Researcher: What surface of the target does this nanobody cover?

Modeller: It covers a patch of Clostridium thioredoxin where helix ends, strands and their connecting loops meet, mixing charged side chains with hydrophobic ones. Every structure and outcome here is computed, with no measured affinity behind it.

Researcher: The target sequence is: MKRLTSIEEIKKFISTNELALIYVTSKLETCSVCHMLLPKIQEQLNKFPKLEIGTVDSSEVLEVAGEFYIFSLPLIIFYAEGKEVLREGRFIAMDNLKNTVERYYNLIYK

The starting nanobody is: EVQLVESGGRLVRTGGSLRLSCAASGYTVSDYIMGWFRQAPGKEREVVAAITKLLGTPWYADSVKGRFTISRDNAKNTVYLQMNSLKPEDTAVYYCARLSYSGSRIDVPSEYAYWGQGTQVTVSS

This is the structural model for those sequences.
Amino acid sequence: MKRLTSIEEIKKFISTNELALIYVTSKLETCSVCHMLLPKIQEQLNKFPKLEIGTVDSSEVLEVAGEFYIFSLPLIIFYAEGKEVLREGRFIAMDNLKNTVERYYNLIYK
Amino acid sequence: EVQLVESGGRLVRTGGSLRLSCAASGYTVSDYIMGWFRQAPGKEREVVAAITKLLGTPWYADSVKGRFTISRDNAKNTVYLQMNSLKPEDTAVYYCARLSYSGSRIDVPSEYAYWGQGTQVTVSS
Repeated sequence: MKRLTSIEEIKKFISTNELALIYVTSKLETCSVCHMLLPKIQEQLNKFPKLEIGTVDSSEVLEVAGEFYIFSLPLIIFYAEGKEVLREGRFIAMDNLKNTVERYYNLIYK
Repeated sequence: EVQLVESGGRLVRTGGSLRLSCAASGYTVSDYIMGWFRQAPGKEREVVAAITKLLGTPWYADSVKGRFTISRDNAKNTVYLQMNSLKPEDTAVYYCARLSYSGSRIDVPSEYAYWGQGTQVTVSS
């Protein structure tokens, strides 16, 4: 996983990787349980070695909510070839995320 | 046999326009990510633009955004680079390349497997 620390870095990560997923959280106390979700995301998606996963702390990247139209945390946004495919909010449907990632992975890499 | 042949490089004045072509043979160009790279004297080869295979999404290096346009013509099995508002800093040998089967990073030259011979672009003041 890569820690993304600026809007420019986030946009480059999305645009230069064929498959990219960003996980947006906050270190603020209201989102302290968000850190428990990251290991689950890694476990469910570890079978996709060419999927690049990046993490974003919204308290460190203050403009991320405005730039990516983020209204609540945690948020997962999945991109294929630079285009947003899926976003999952605080009620993350892990099966839907995994199945969508798998579909695009198979379309690109077979 | 996979072959990539660039053409269209020439001398142009600052502010001019030029279109490069990359004719591909031995494979279908839309089945792979295709990239344009350039190498100025004494510098390392750098990515300029790329076009994705599934969605055809263009990608551009910051130094050329808004000035260059990548496209492909699947009927001619050819990738193009339209270069507008050329600057002396754009002077380089331009290469087209195909992302390797194992590659996943569109901006990294070492992830590309097949390269053309290059075409010289020179931008004069």

Numbering runs sequentially along each chain, without an antibody scheme. Each trial makes a swap in the incumbent, the best design so far, and is compared with it. What does W59L do?

Modeller: W59L is predicted to weaken binding. In CDR2, W59 hydrogen-bonds to target S15 and lies against S15 and T16. Leucine has neither the broad ring nor its hydrogen-bond donor, which may explain the loss, though the variant cannot be placed reliably on the target.

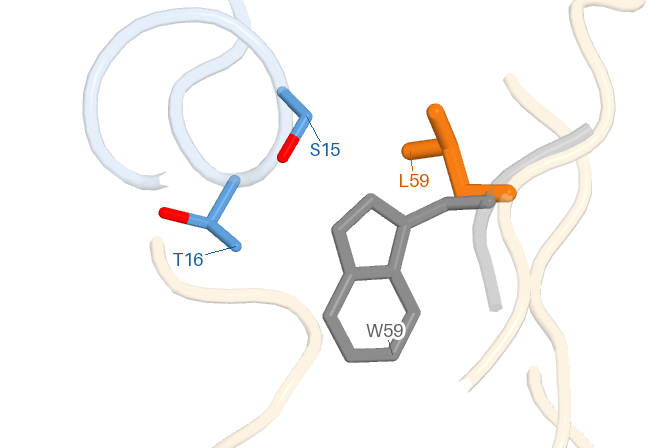
W59L beside target S15 and T16, with the old side chain gray, the new one orange and target residues blue. Each close-up shows one of several predicted models, with close polar atoms joined by dashes; the text goes by what most predictions agree on, which may be fewer bonds.

Researcher: And T57Y, in the same loop?

Modeller: T57Y scores below the incumbent. The threonine hydrogen-bonds to the backbone of target E81. The tyrosine's position is uncertain, but its hydroxyl sits much farther from the main chain and probably cannot supply the same short link.

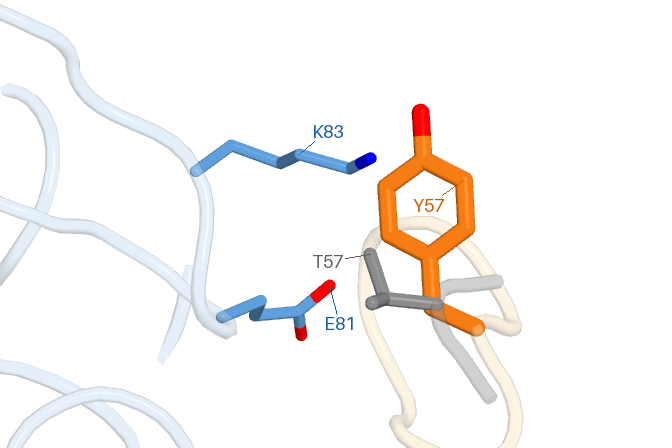
T57Y with target E81 and K83.

Researcher: What about R105N in CDR3?

Modeller: With R105N the modelled interaction gets weaker. The arginine only grazes target T16 and N17, and the variant has no dependable bound arrangement. Such light contacts do not explain the drop.

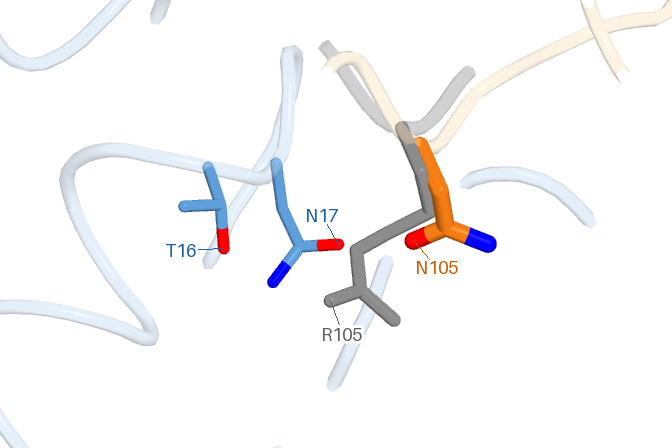
R105N near target T16 and N17.

Researcher: How does G56A fare?

Modeller: G56A leaves predicted binding about the same, so glycine stays. Either residue at this CDR2 position just brushes target E81. Elsewhere, binder G103 gains a backbone hydrogen bond to target K50, with no evident benefit.

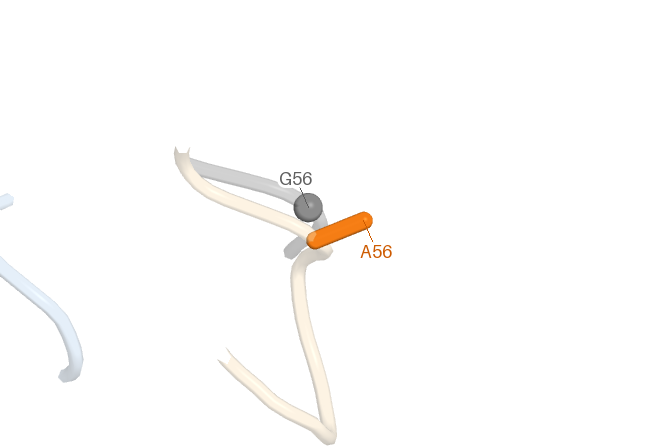
G56A, with no target residue near enough to draw.

Researcher: What happens with D107E?

Modeller: D107E is predicted to weaken binding. This CDR3 aspartate rests against target T16. Glutamate keeps the charge and adds a methylene, so length may be the difficulty, but its contacts cannot be assigned with confidence.

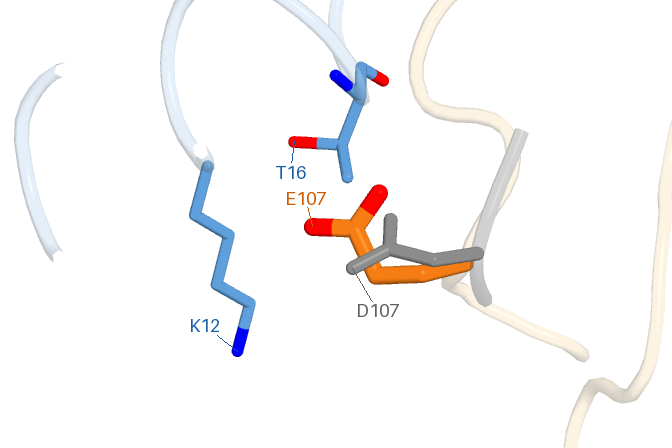
D107E alongside target K12 and T16.

Researcher: And L55F in CDR2?

Modeller: L55F scores far above the starting design and becomes the incumbent. Phenylalanine keeps leucine's backbone hydrogen bond to target E81 and its packing against E81 and K83, while also reaching target A80. Binder L54 now packs against E81 too. The larger, flat side chain plausibly covers this patch more fully, including the hydrocarbon stems of its charged residues.

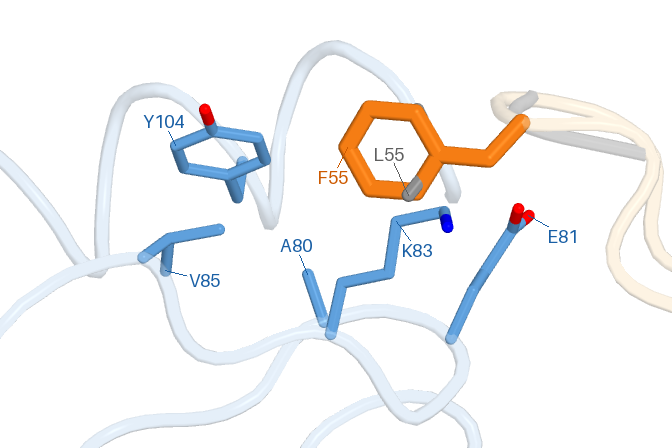
L55F among target A80, E81, K83, V85 and Y104.

Researcher: What does F55K do there?

Modeller: F55K makes the modelled interaction much weaker. The ring lies against target A80, E81 and K83, whereas the lysine variant finds no trustworthy placement. Giving up hydrophobic surface and bringing a positive charge near target K83 are likely costs.

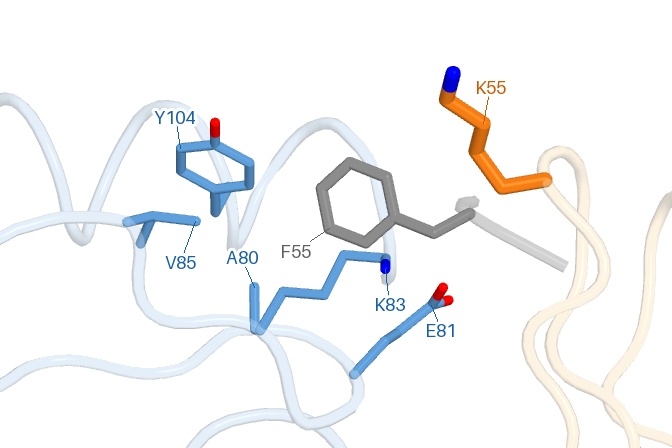
F55K, laid onto the earlier design's pose, with target A80, E81, K83, V85 and Y104.

Researcher: How about K53I?

Modeller: K53I scores far below the incumbent. In CDR2, K53 hydrogen-bonds through its backbone to target E81, while its side chain lies along target I108 and bonds to that residue's backbone. Lysine's amino group suits the free carbonyls at a helix end. Isoleucine lacks that group, a plausible reason for the loss, although how this variant sits is unclear.

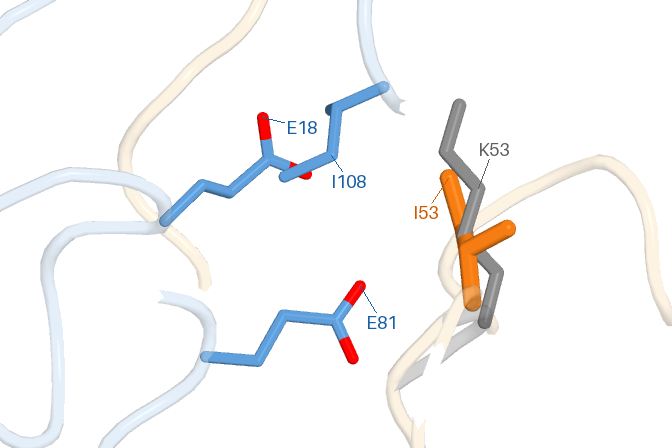
K53I with target E18, E81 and I108.

Researcher: And its neighbour, with L54F?

Modeller: L54F is predicted to weaken binding greatly. Leucine nestles against target E81, Y104, L107 and I108. Phenylalanine retains the backbone hydrogen bond to E81 but packs only against L107, suggesting that a rigid ring fits this largely hydrophobic site poorly.

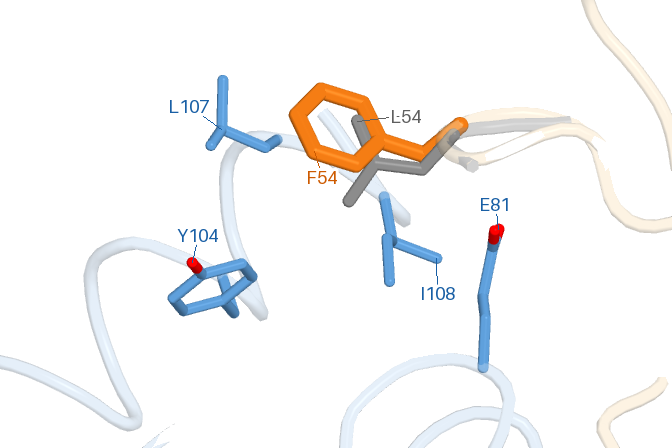
L54F beside target E81, Y104, L107 and I108.

Researcher: What comes of D107Y?

Modeller: The modelled interaction gets much weaker with D107Y. Aspartate's packing against target T16 gives way to an uncertain arrangement. Both glutamate and tyrosine lose here, so I infer that the position prefers a short side chain, perhaps aspartate specifically.

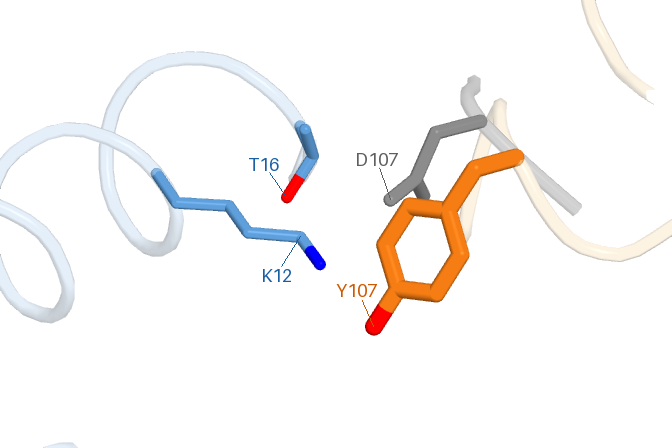
D107Y near target K12 and T16.

Researcher: What about G103H in CDR3?

Modeller: G103H scores below the incumbent. Glycine and histidine both merely skim target E18, K50 and Y109, so the contacts offer no explanation. The loop may need a backbone shape that glycine adopts more easily.

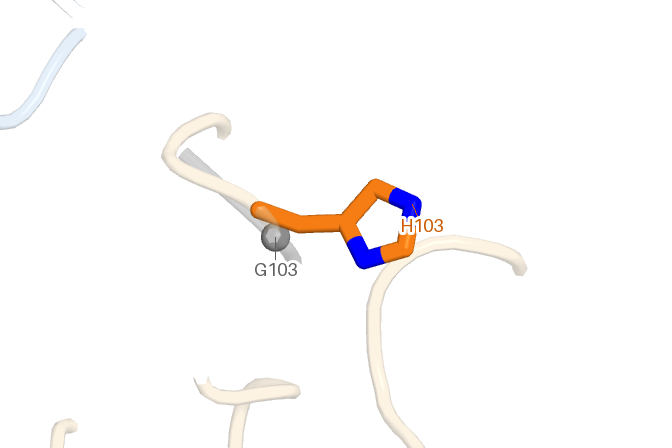
G103H, with no target residue within drawing distance.

Researcher: How does I33T in CDR1 turn out?

Modeller: I33T is predicted to strengthen binding greatly and joins L55F in the incumbent. Isoleucine simply presses against target E18, whereas threonine hydrogen-bonds to it. A hydroxyl is probably a better neighbour for that carboxylate than hydrocarbon is. The gain comes even though binder L54 stops packing against target E81.

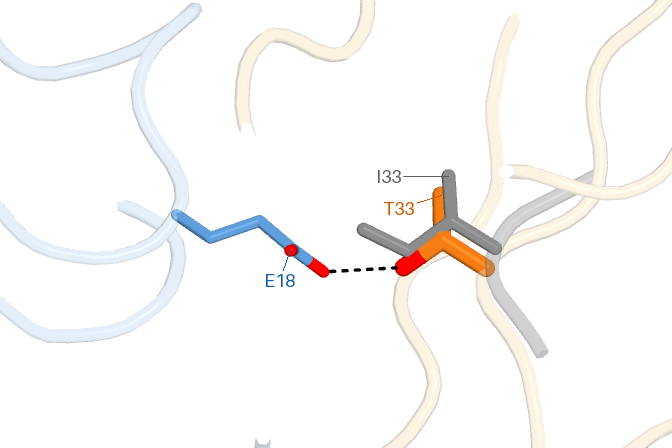
I33T next to target E18.

Researcher: And L99H in CDR3?

Modeller: L99H makes the modelled interaction stronger and is carried forward too. Leucine leans on target E18, while histidine has no lasting target contact. Elsewhere, binder K53 gains a hydrogen bond to the backbone of target L107, binder L54 regains its packing against target E81, and binder Y101 meets target I108. The benefit may be indirect, with the loops settling better once a greasy group leaves the acidic E18.

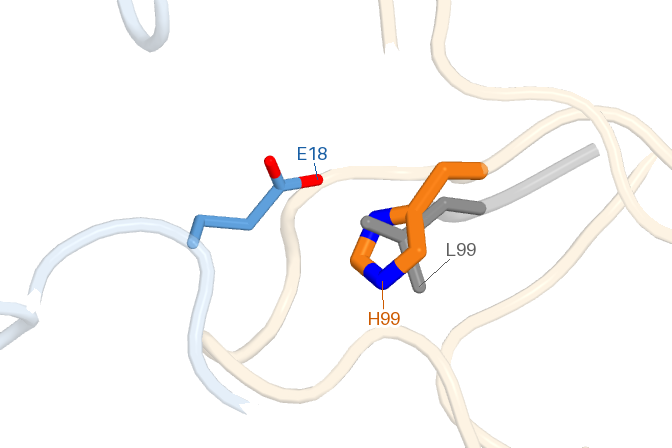
L99H with target E18.

Researcher: What does F55M do in this background?

Modeller: F55M scores about level with the incumbent, which keeps phenylalanine. The ring by now contacts target A80, K83, V85 and Y104. Methionine retains all but V85 and preserves the backbone hydrogen bond to target E81, while binder T57 picks up packing against K83. A long, flexible hydrophobic chain apparently can stand in for the ring.

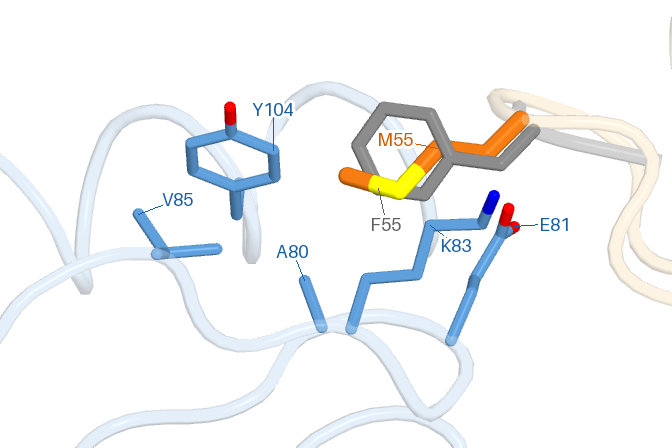
F55M among target A80, E81, K83, V85 and Y104.

Researcher: And S102D?

Modeller: Predicted binding is essentially unchanged by S102D, so serine remains. Both residues at this CDR3 position make only glancing contact with target K50. Opposite charges can be neighbours without forming a useful salt bridge, as seems to happen here.

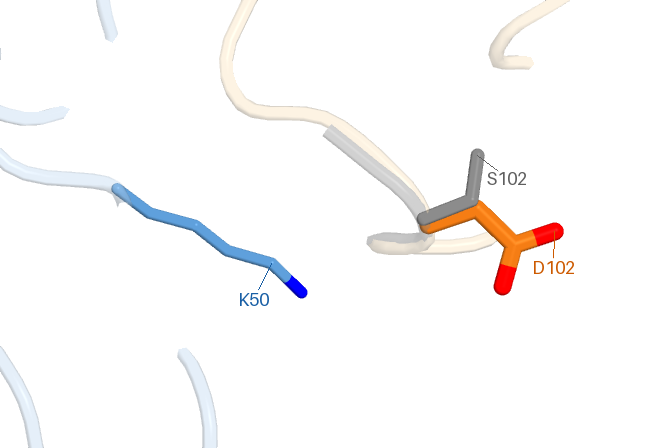
S102D near target K50.

Researcher: How does L54I compare?

Modeller: L54I roughly ties with the incumbent in the predictions and is not adopted. Isoleucine keeps the backbone hydrogen bond to target E81 and the packing against E81 and L107, but loses target Y104 and I108. Phenylalanine loses those as well, so its large penalty more likely reflects bulk or shape than those missing contacts alone.

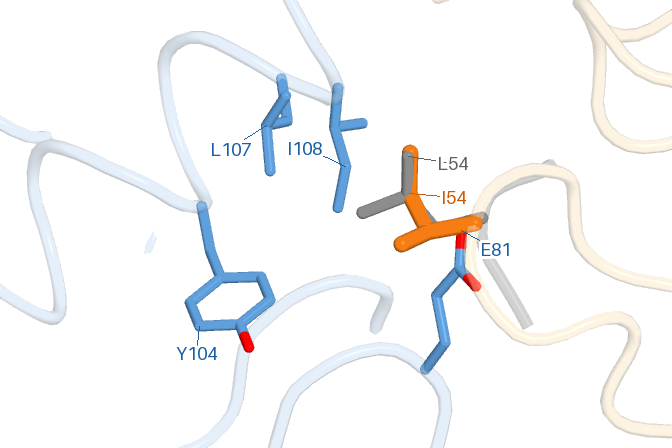
L54I beside target E81, Y104, L107 and I108.

Researcher: What about R105H?

Modeller: With R105H the modelled interaction holds about steady, and arginine stays. In the incumbent, R105 rests on target T16, while histidine instead hydrogen-bonds to target N17. One contact may compensate for the other, though that does not explain why asparagine, also able to hydrogen-bond, scores lower in the starting background.

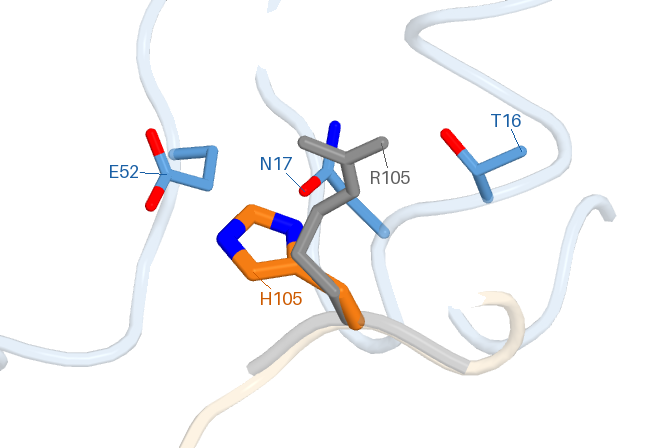
R105H with target T16, N17 and E52.

Researcher: And F55E?

Modeller: F55E is predicted to weaken binding. The backbone hydrogen bond to target E81 survives, as does packing against target K83, but the contacts with A80, V85 and Y104 disappear. Any attraction to K83 seems insufficient to replace them. With lysine also losing here and methionine tolerated, hydrophobic coverage appears to matter more than either charge.

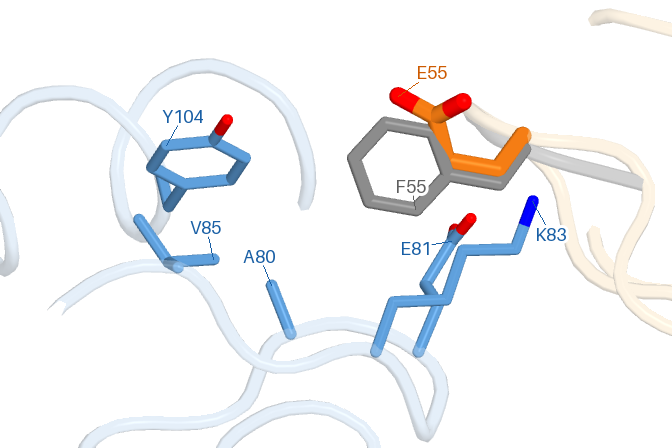
F55E among target A80, E81, K83, V85 and Y104.

Researcher: Which design ranks highest overall?

Modeller: The one carrying I33T+L55F+L99H, which scores far above the start and has a confidently predicted interface. Its sequence is: EVQLVESGGRLVRTGGSLRLSCAASGYTVSDYTMGWFRQAPGKEREVVAAITKLFGTPWYADSVKGRFTISRDNAKNTVYLQMNSLKPEDTAVYYCARHSYSGSRIDVPSEYAYWGQGTQVTVSS

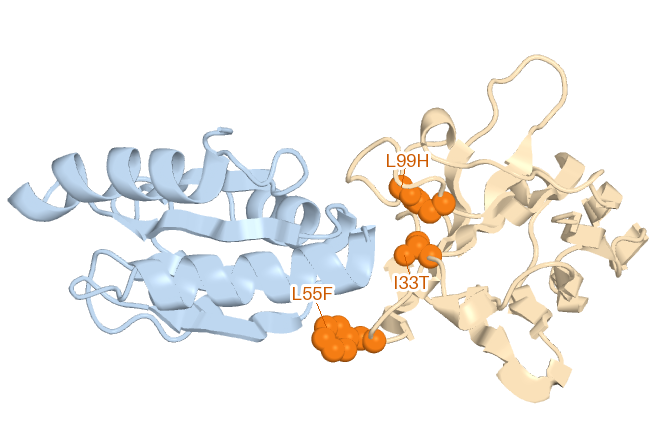
The whole final complex, with the target pale blue, the binder pale orange and side chains that differ from the start as orange spheres.

Researcher: What does this target want from a binder?

Modeller: The predictions favor a CDR2 that surrounds target E81 with hydrogen bonds, from the short T52 and T57 side chains and the backbone of positions 53 to 55. They favor lysine at 53 to reach the backbone of target L107 and I108, and leucine or isoleucine at 54. Position 55 does best with phenylalanine or methionine spread over target A80, K83 and Y104.

Around target E18, they favor polar residues over aliphatic ones, with threonine at binder position 33 as a hydrogen-bond partner and histidine at 99, which seems to help indirectly. Target S15 and T16 suit the binder's W59, with the short D107 also against T16. CDR3 adds backbone hydrogen bonds from Y101, S104 and I106 to target K50, E18 and T16 respectively, though no swap tests those positions.

On the binder, the predictions argue against charge at 55, an aromatic ring at 54, bulkier residues at 57, 103 or 107, asparagine at 105, and trading the hydrogen-bonding side chains at 53 or 59 for plain hydrocarbon.